Designing a minibinder against an Imm26 family immunity protein

A valine in a loop of the target lay at the centre of this site, flanked by strands bearing tyrosines and by helices bearing histidines and a tryptophan. The target was the Imm26 family immunity protein from Amycolatopsis sp. CA-230715, or possibly one domain of it, and the binder was a 71-residue minibinder. All complexes were computer models, and all binding outcomes were predictions drawn from them, not measurements.

Target sequence: MPGLVVLVPREIGVYNVARLSNDVSVEFYDLTVTEIRPVSEVEIREAIMLFKISVNKRALKSGSWPVVGKLPLTDEEKTVKDILFTQDSLSGKISKYIYDPVTKQSLESPATAEEVADLEAVAVWDPTHVEERLRDHYAGRRNKWVEHFRPK

Starting binder sequence: DVEAEFEELLERARKAAAKTTNPLLKLILRVQIKQFASDFKAAKNEEEKEEVIELGPPLFSDDFFDDDFDD

Predicted structure:
């Protein structure tokens, strides 16, 4: 459900705040809490977004990512497109995908490694891999799935 | 055997993609299935093939999708 605010375990008793967006995309914020509590609109609006990716919902269903509130998407947020990339491992060809959450359609176009360097790969992440990505981020470590996806 | 494991995972992913109704997720699954197959074909030895399976997209885990994201 778009707008749900969830807590993502990073360490024992330490959580990052995330918010469900359009479709299966989830926004993960540079916003840490040390107890399960509601998170205010101001806290979310002032937070820096670390990354936005598609995530398997099993952590939401199991409750390992507890829901602590809802901040409904604004009309503008409902129109924000997902811009993603893929690279064929045989040819090395890089494609950019622009997904429009209003039309539910995507546009594919060729791209260079430089053009997609800051984009997320076309992927659905496992929740435990997201938790590890957050740990790696705050430790200053490279994350192995981010490195695996990096354009070559 | 690594070939049999690959074929089993690929079949699971294709079934998941067929069941999925969310348009973004369906796009992602189609692209990841193609990429997984391409990565496996590009692998030059059994060790590289094992790595492709190990680092494969998380969509190949059991219980990956039990229904749509509830919007």
């Amino acid at each position: 459900m778009p707008g749900l605010v969830v807590l993502v375990p990073r360490e024992i008793g330490v959580y990052n705040v995330a918010r469900l967006s359009n479709d299966v995309s989830v926004e993960f914020y540079d916003l840490t809490v040390t107890e399960i509590r509601p998170v205010s609109e101001v806290e979310i609006r002032e937070a820096i977004m670390l990354f936005k990716i598609s995530v398997n919902k099993r952590a939401l269903k199991s409750g390992s990512w507890p829901v602590v509130g809802k901040l409904p998407l604004t009309d503008e947020e409902k129109t924000v497109k997902d811009i993603l990339f893929t690279q064929d491992s045989l040819s090395g060809k890089i494609s950019k995908y622009i997904y429009d959450p209003v039309t539910k359609q995507s546009l594919e176009s060729p791209a260079t490694a430089e053009e997609v360097a800051d984009l997320e790969a076309v992927a659905v992440w496992d929740p435990t891999h997201v938790e590890e990505r957050l740990r790696d981020h705050y430790a200053g470590r490279r994350n192995k799935w981010v490195e695996h996806f990096r354009p070559k | 055997d690594v070939e049999a494991e690959f074929e089993e995972l690929l079949e699971r992913a294709r079934k998941a993609a067929a069941k999925t109704t969310n348009p973004l997720l369906k796009l992602i699954l189609r692209v990841q299935i193609k990429q997984f197959a391409s990565d496996f074909k590009a692998a030059k030895n059994e060790e590289e093939k094992e790595e492709v399976i190990e680092l494969g997209p998380p969509l190949f885990s059991d219980d990956f999708f039990d229904d749509d994201f509830d919007d």

That central valine was target V124. In the starting model, the binder's second helix ran past it, from target D23 and Y99 at one end to target S89 and L90 at the other. The third helix reached target H148, and an acidic tail lay near target K57. Below, target residues are labelled as such, and all other residues and all substitutions belong to the binder.

1. The candidate with L27M and D71N was predicted to improve binding. In the second helix, L27 had rested on target Y97; methionine kept that contact and also reached target S106, while Q32 picked up target V122. At the tail's tip, D71 had grazed target M1 and P2, and asparagine made no lasting contact. Methionine's longer reach was a plausible cause, though the loss of a negative charge could also have mattered. Both substitutions were carried forward.

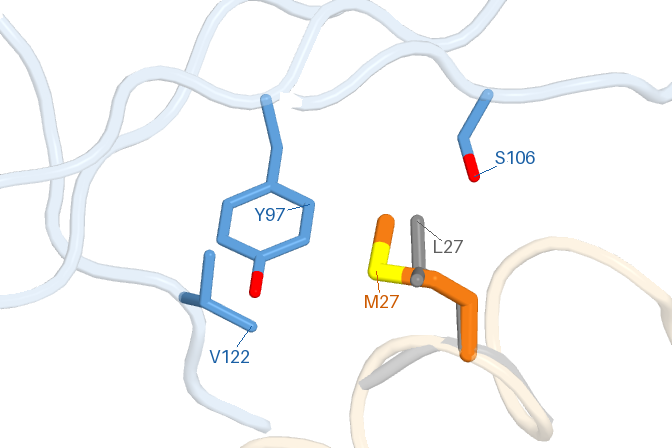
L27M with target Y97, S106 and V122, with the old side chain in gray, the new one in orange and target residues in blue. Only one of the repeated predictions is pictured each time, with dashes for its possible hydrogen bonds; the description keeps to bonds found in a majority of the models.

2. L24F with D39E left predicted binding about where it was. Early in the second helix, phenylalanine kept leucine's contacts with target D23, V24 and Y99 and added target D82 and L84. Farther along, E39 hydrogen-bonded to target H148, whereas D39 had bonded to target S89. Neighbouring P23 and L25 lost contact with target Y99 and V124, respectively, which may have offset the ring's gains. Neither substitution was kept.

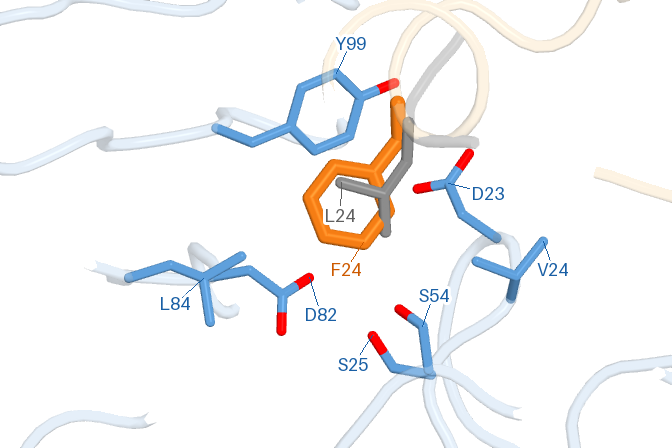
L24F with target D23, V24, D82, L84 and Y99.

3. Combining L25N and N71R gave a poorer predicted binder than the best design so far. L25, in the second helix, had bridged target V24 and V124, but asparagine touched only target V24. Arginine at the tail's tip merely brushed target M1. A polar amide probably suited the space between two valines less well than leucine did, and the pair was dropped.

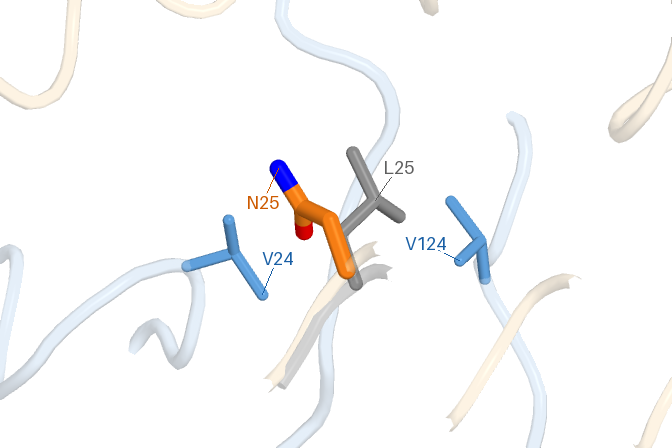
L25N with target V24 and V124.

4. Q32Y and L55H together were predicted to impair binding. Midway along the second helix, Q32 had lain against target V122 and A123 and hydrogen-bonded to the backbone of target V124. Tyrosine held none of these contacts, and L25 lost both its valines. In the third helix, H55 kept leucine's contact with target H148 but not with target K144. Either substitution could have been responsible, and both were discarded.

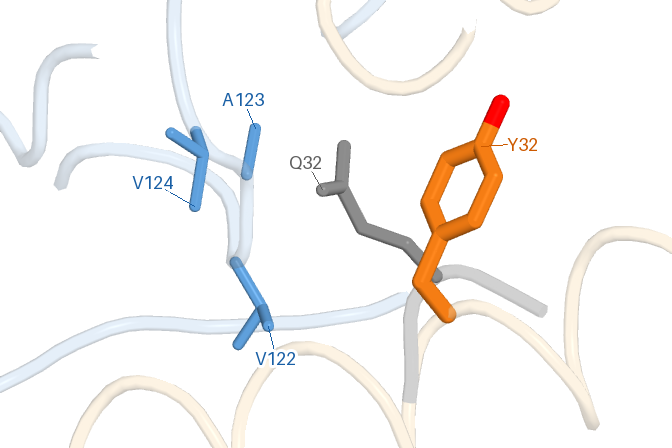
Q32Y with target V122, A123 and V124.

5. With L24N and L25I, the candidate was a far poorer predicted binder and was rejected. The two leucines had covered target D23, V24, Y99 and V124. The variant could not be placed reliably on the target, so its contacts were unknown. By inference, a polar residue at 24, a branch close to the helix backbone at 25, or both had spoiled a largely nonpolar fit.

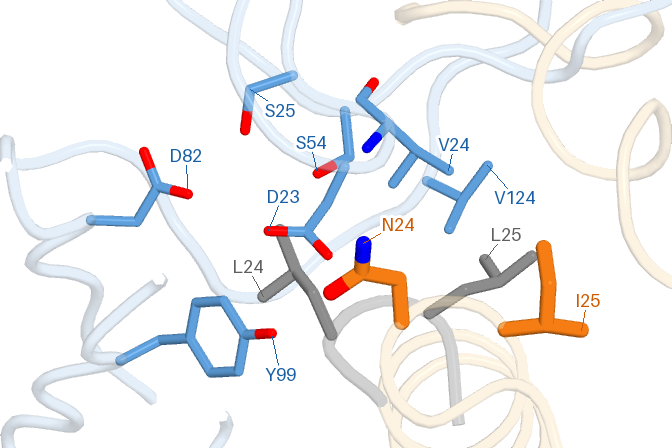
L24N and L25I laid onto the earlier design's pose, with target D23, V24, Y99 and V124.

6. I28L plus F69D made no appreciable difference to predicted binding. I28, in the second helix, had covered target V122, A123 and V124, and leucine retained the two valines. In the tail, F69 had only skimmed target K57 in the latest model, and aspartate found no steady partner. Position 28 seemed to tolerate a similarly sized aliphatic residue. The best design so far stood.

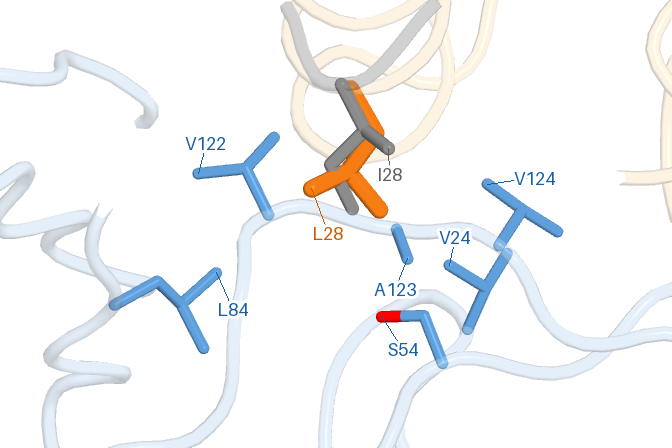
I28L with target V122, A123 and V124.

7. The M27K and P57Q candidate was a poorer predicted binder. Lysine still lay on target Y97 and traded target S106 for a salt bridge with target E108. In the loop after the third helix, P57 had touched target H129, but glutamine did not stay in contact. L24 also lost target D23, and L25 lost target V124. The salt bridge apparently failed to repay the lost packing, and neither substitution was retained.

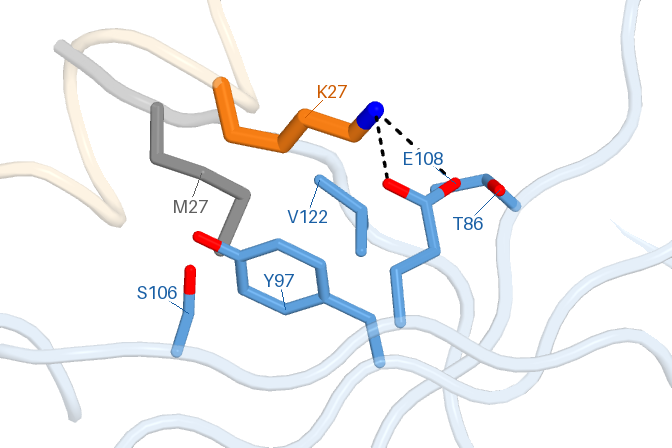
M27K with target Y97, S106 and E108.

8. When L24F was paired with A42K, predicted binding was essentially unchanged. The ring again added target D82 and L84, and again P23 lost target Y99 and L25 lost target V124, suggesting that it gained contacts at its neighbours' expense. Late in the second helix, lysine touched target S89 and L90 just as alanine had. The pair was not carried forward.

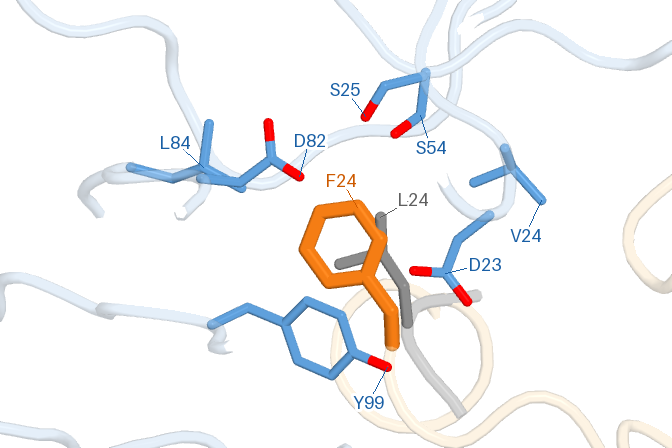
L24F with target D23, V24, D82, L84 and Y99.

9. Introducing Q32F and F69I was predicted to impair binding. Like tyrosine before it, F32 gave up glutamine's contacts with target V122 and A123 and the hydrogen bond to the backbone of target V124. I69 lost only a glancing contact with target K57. Both aromatic residues at 32 had now appeared in poorer candidates, suggesting that this stretch of target backbone favoured a slender hydrogen-bonding partner. The candidate was set aside.

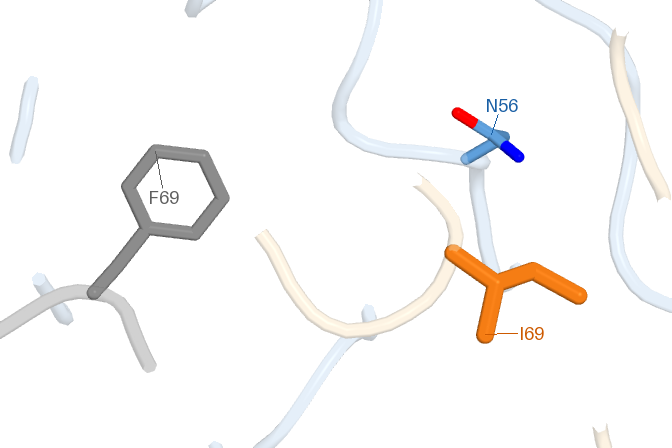
F69I with target N56, with the old binder laid onto the new pose.

10. N22S with F60V produced a better predicted binder. In the loop just before the second helix, N22 had by now only grazed target D23 and V24. Serine hydrogen-bonded to target D23, and the backbone of L24 gained a bond to the same residue, although Q32, Q35 and A42 each lost a contact. Neither residue at loop position 60 engaged the target steadily. The short hydroxyl may have seated the start of the helix against the aspartate, but an indirect effect of F60V could not be excluded. Both entered the best design so far.

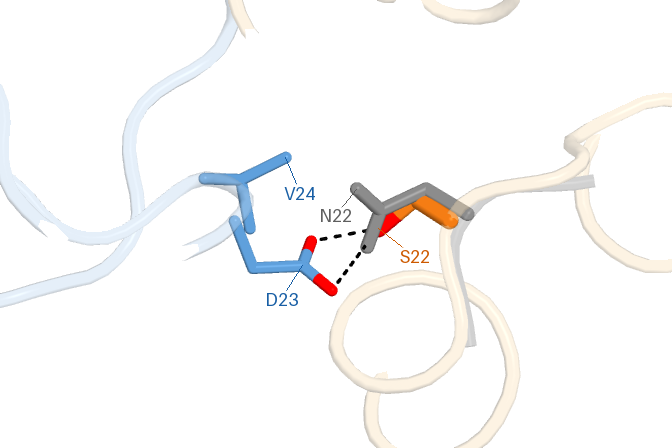
N22S with target D23 and V24.

11. P23G and L55E were predicted to impair binding severely, and no trustworthy pose emerged. P23 had started the second helix against target Y99 and K104, while L55 had nestled against target K144, W145 and H148. Glycine removed a rigid ring, and glutamate put a charge in place of a nonpolar group, so two separate patches may have been weakened at once. Both were rejected.

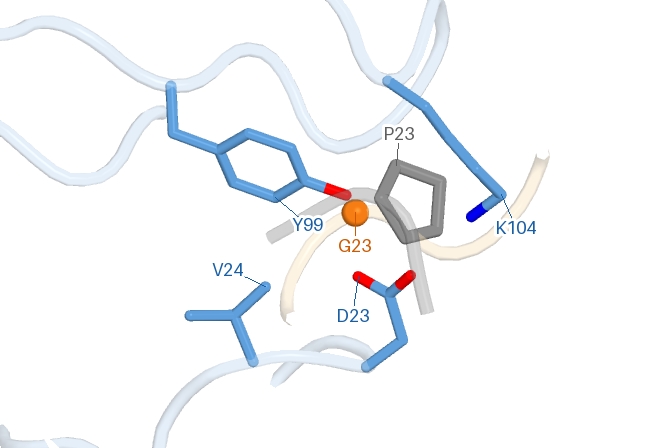
P23G with target D23, V24, Y99 and K104.

12. For A13M with S61G, the binding prediction hardly moved. Position 13, in the first helix, had no steady target contact as either alanine or methionine. Loop residue S61 had only brushed target R58, and glycine lost that touch. There seemed to be little at stake at either position, and neither substitution was adopted.

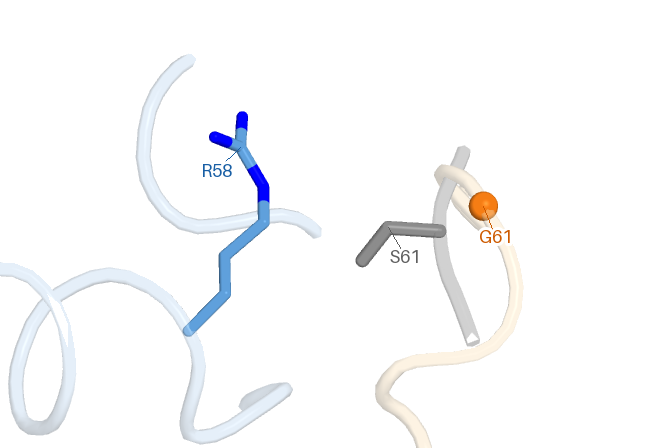
S61G with target R58.

13. The candidate carrying I28F and D63N was a much poorer predicted binder. Phenylalanine kept target V122 and V124, lost target A123 and added target S54, L84 and Y97. However, the binder shifted, breaking the bond from S22 to target D23 and pulling P23 off target Y99 and K104. In the tail, N63 lost aspartate's faint contacts with target N56, R58 and K61. The ring was probably too bulky to fit without displacing the helix, and the pair was discarded.

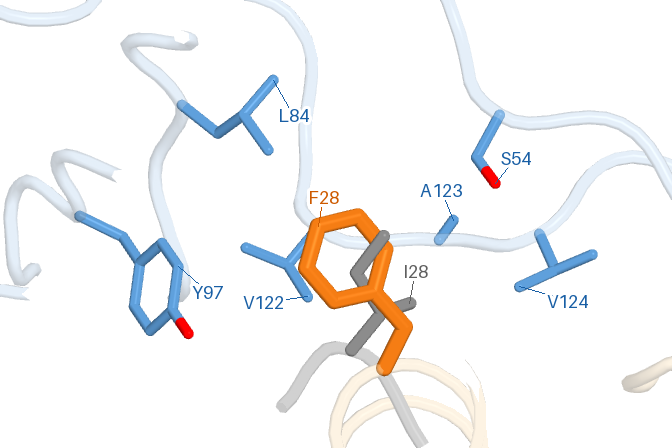
I28F with target S54, L84, Y97, V122, A123 and V124.

14. L55S combined with F69W was predicted to impair binding. Serine scarcely reached target W145 and H148 and lost target K144, while P58 came off target W125 and D126. In this round's model, F69 had lain against target K57, L60 and K61 and made a backbone bond to target M1; tryptophan lay against target N56, K57 and L60. The smaller, polar residue at 55 was the likelier cause, though it was not tested alone. Neither was kept.

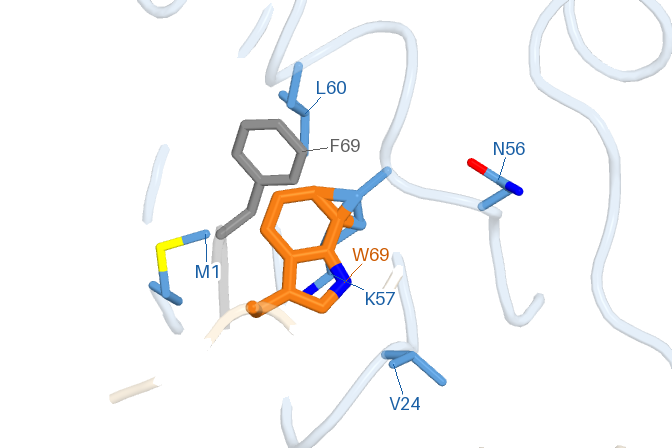
F69W with target M1, N56, K57 and L60, with the old binder laid onto the new pose.

15. Pairing L25N with V31I gave a poorer predicted binder. In the second helix, isoleucine touched the same target residues as valine had: T86, Y97 and V122. Asparagine once more held target V24 but lost target V124. The recurrence with a different partner substitution strengthened the inference that position 25 needed leucine's nonpolar reach. The best design so far was unchanged.

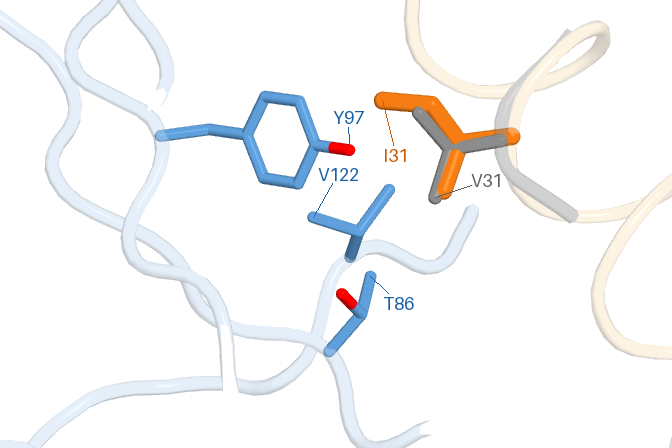
V31I with target T86, Y97 and V122.

16. A42G and L55V yielded a far poorer predicted binder, with no dependable pose. A42 had touched target L90, and L55 had touched target K144, W145 and H148. Glycine lacks alanine's methyl group and tends to loosen helices, while valine is shorter than leucine and less suited to a helix. Either could have contributed, and both were dropped.

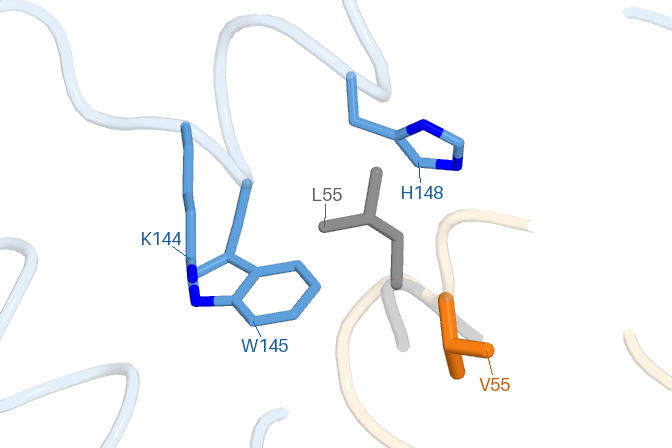
L55V with target K144, W145 and H148.

17. With L24M and L55F, predicted binding stayed roughly level. Methionine preserved the backbone bond to target D23 and the packing on target D23, V24 and Y99, and added target D82. Phenylalanine met target K144, W145 and H148, as leucine had. Both positions appeared to accept another large hydrophobic side chain, but the leucines were retained.

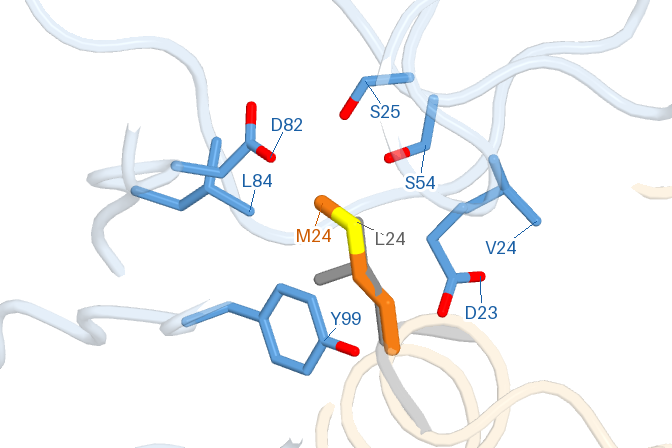
L24M with target D23, V24, D82 and Y99.

18. The tail substitutions D67E and F69M were about neutral for predicted binding. E67 lost aspartate's light touch on target K57, and M69 lost phenylalanine's contacts with target M1, K57, L60 and K61. Those contacts had varied between models and seemed to contribute little. Neither substitution was carried forward.

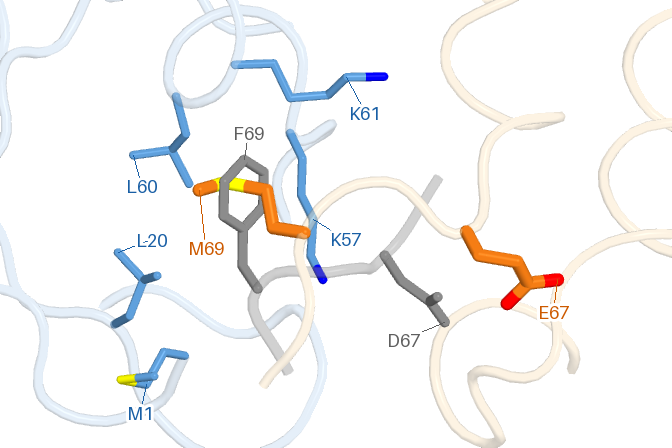
F69M and D67E with target M1, K57, L60 and K61.

19. S38K together with L59R was predicted to improve binding. In the second helix, lysine replaced serine's hydrogen bond to target D88 with a salt bridge. In the loop after the third helix, L59 had made no steady contact, whereas arginine lay along target V124, W125, D126 and H129, and its backbone bonded to target N56. P58 lost target W125 and D126, and I28 gained target L84. Both long, positive side chains sat near target aspartates, which plausibly helped, although their contributions could not be separated. Both were kept.

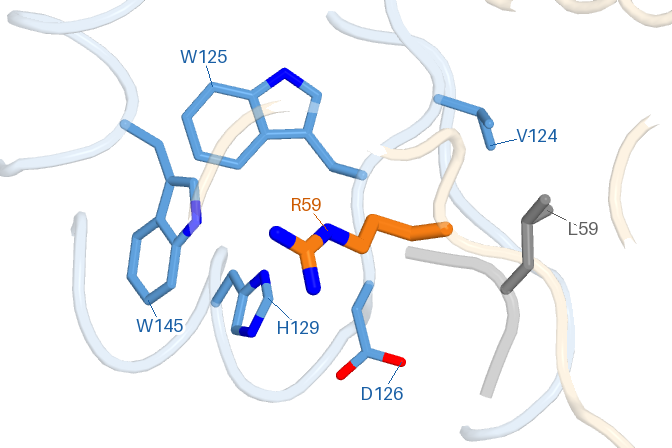
L59R with target V124, W125, D126 and H129.

Candidate 19 was the best design overall and a far better predicted binder than the start, with a confidently modelled interface. It carried N22S, L27M, S38K, L59R, F60V and D71N.

Final binder sequence: DVEAEFEELLERARKAAAKTTSPLLKMILRVQIKQFAKDFKAAKNEEEKEEVIELGPPRVSDDFFDDDFDN

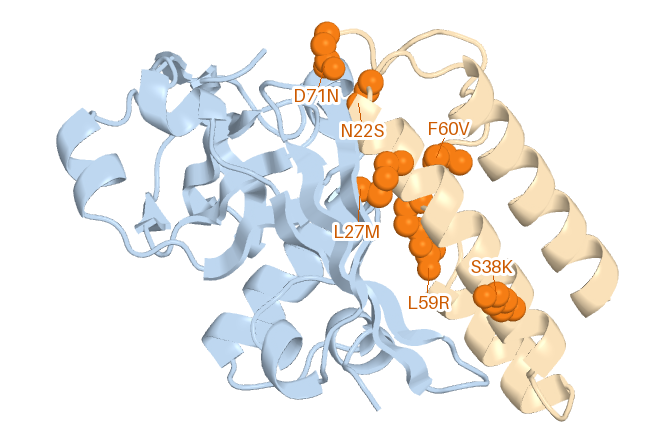
The final complex, with the target in pale blue, the binder in pale orange and the side chains that differ from the start as orange spheres.

Because the substitutions came in pairs, each positional preference remained an inference. The predictions favoured a close-fitting, largely nonpolar face on the second helix: P23 against target Y99 and K104, a large hydrophobic residue at 24, leucine at 25 between target V24 and V124, methionine at 27 on target Y97 and S106, and medium aliphatic residues at 28 and 31 by target V122. A second patch, formed by target K144, W145 and H148, favoured leucine or phenylalanine at 55.

Around that packing, the predictions favoured serine at 22 for target D23, glutamine at 32 for the backbone of target V124, lysine at 38 for target D88, and arginine at 59 along target W125 and D126. They argued against aromatic rings at 28 or 32, asparagine at 24 or 25, small or polar residues at 55, and, less certainly, lysine at 27 or glycine at 23 or 42. Extra contacts brought no predicted benefit when neighbouring ones were lost, and the end of the tail showed little preference.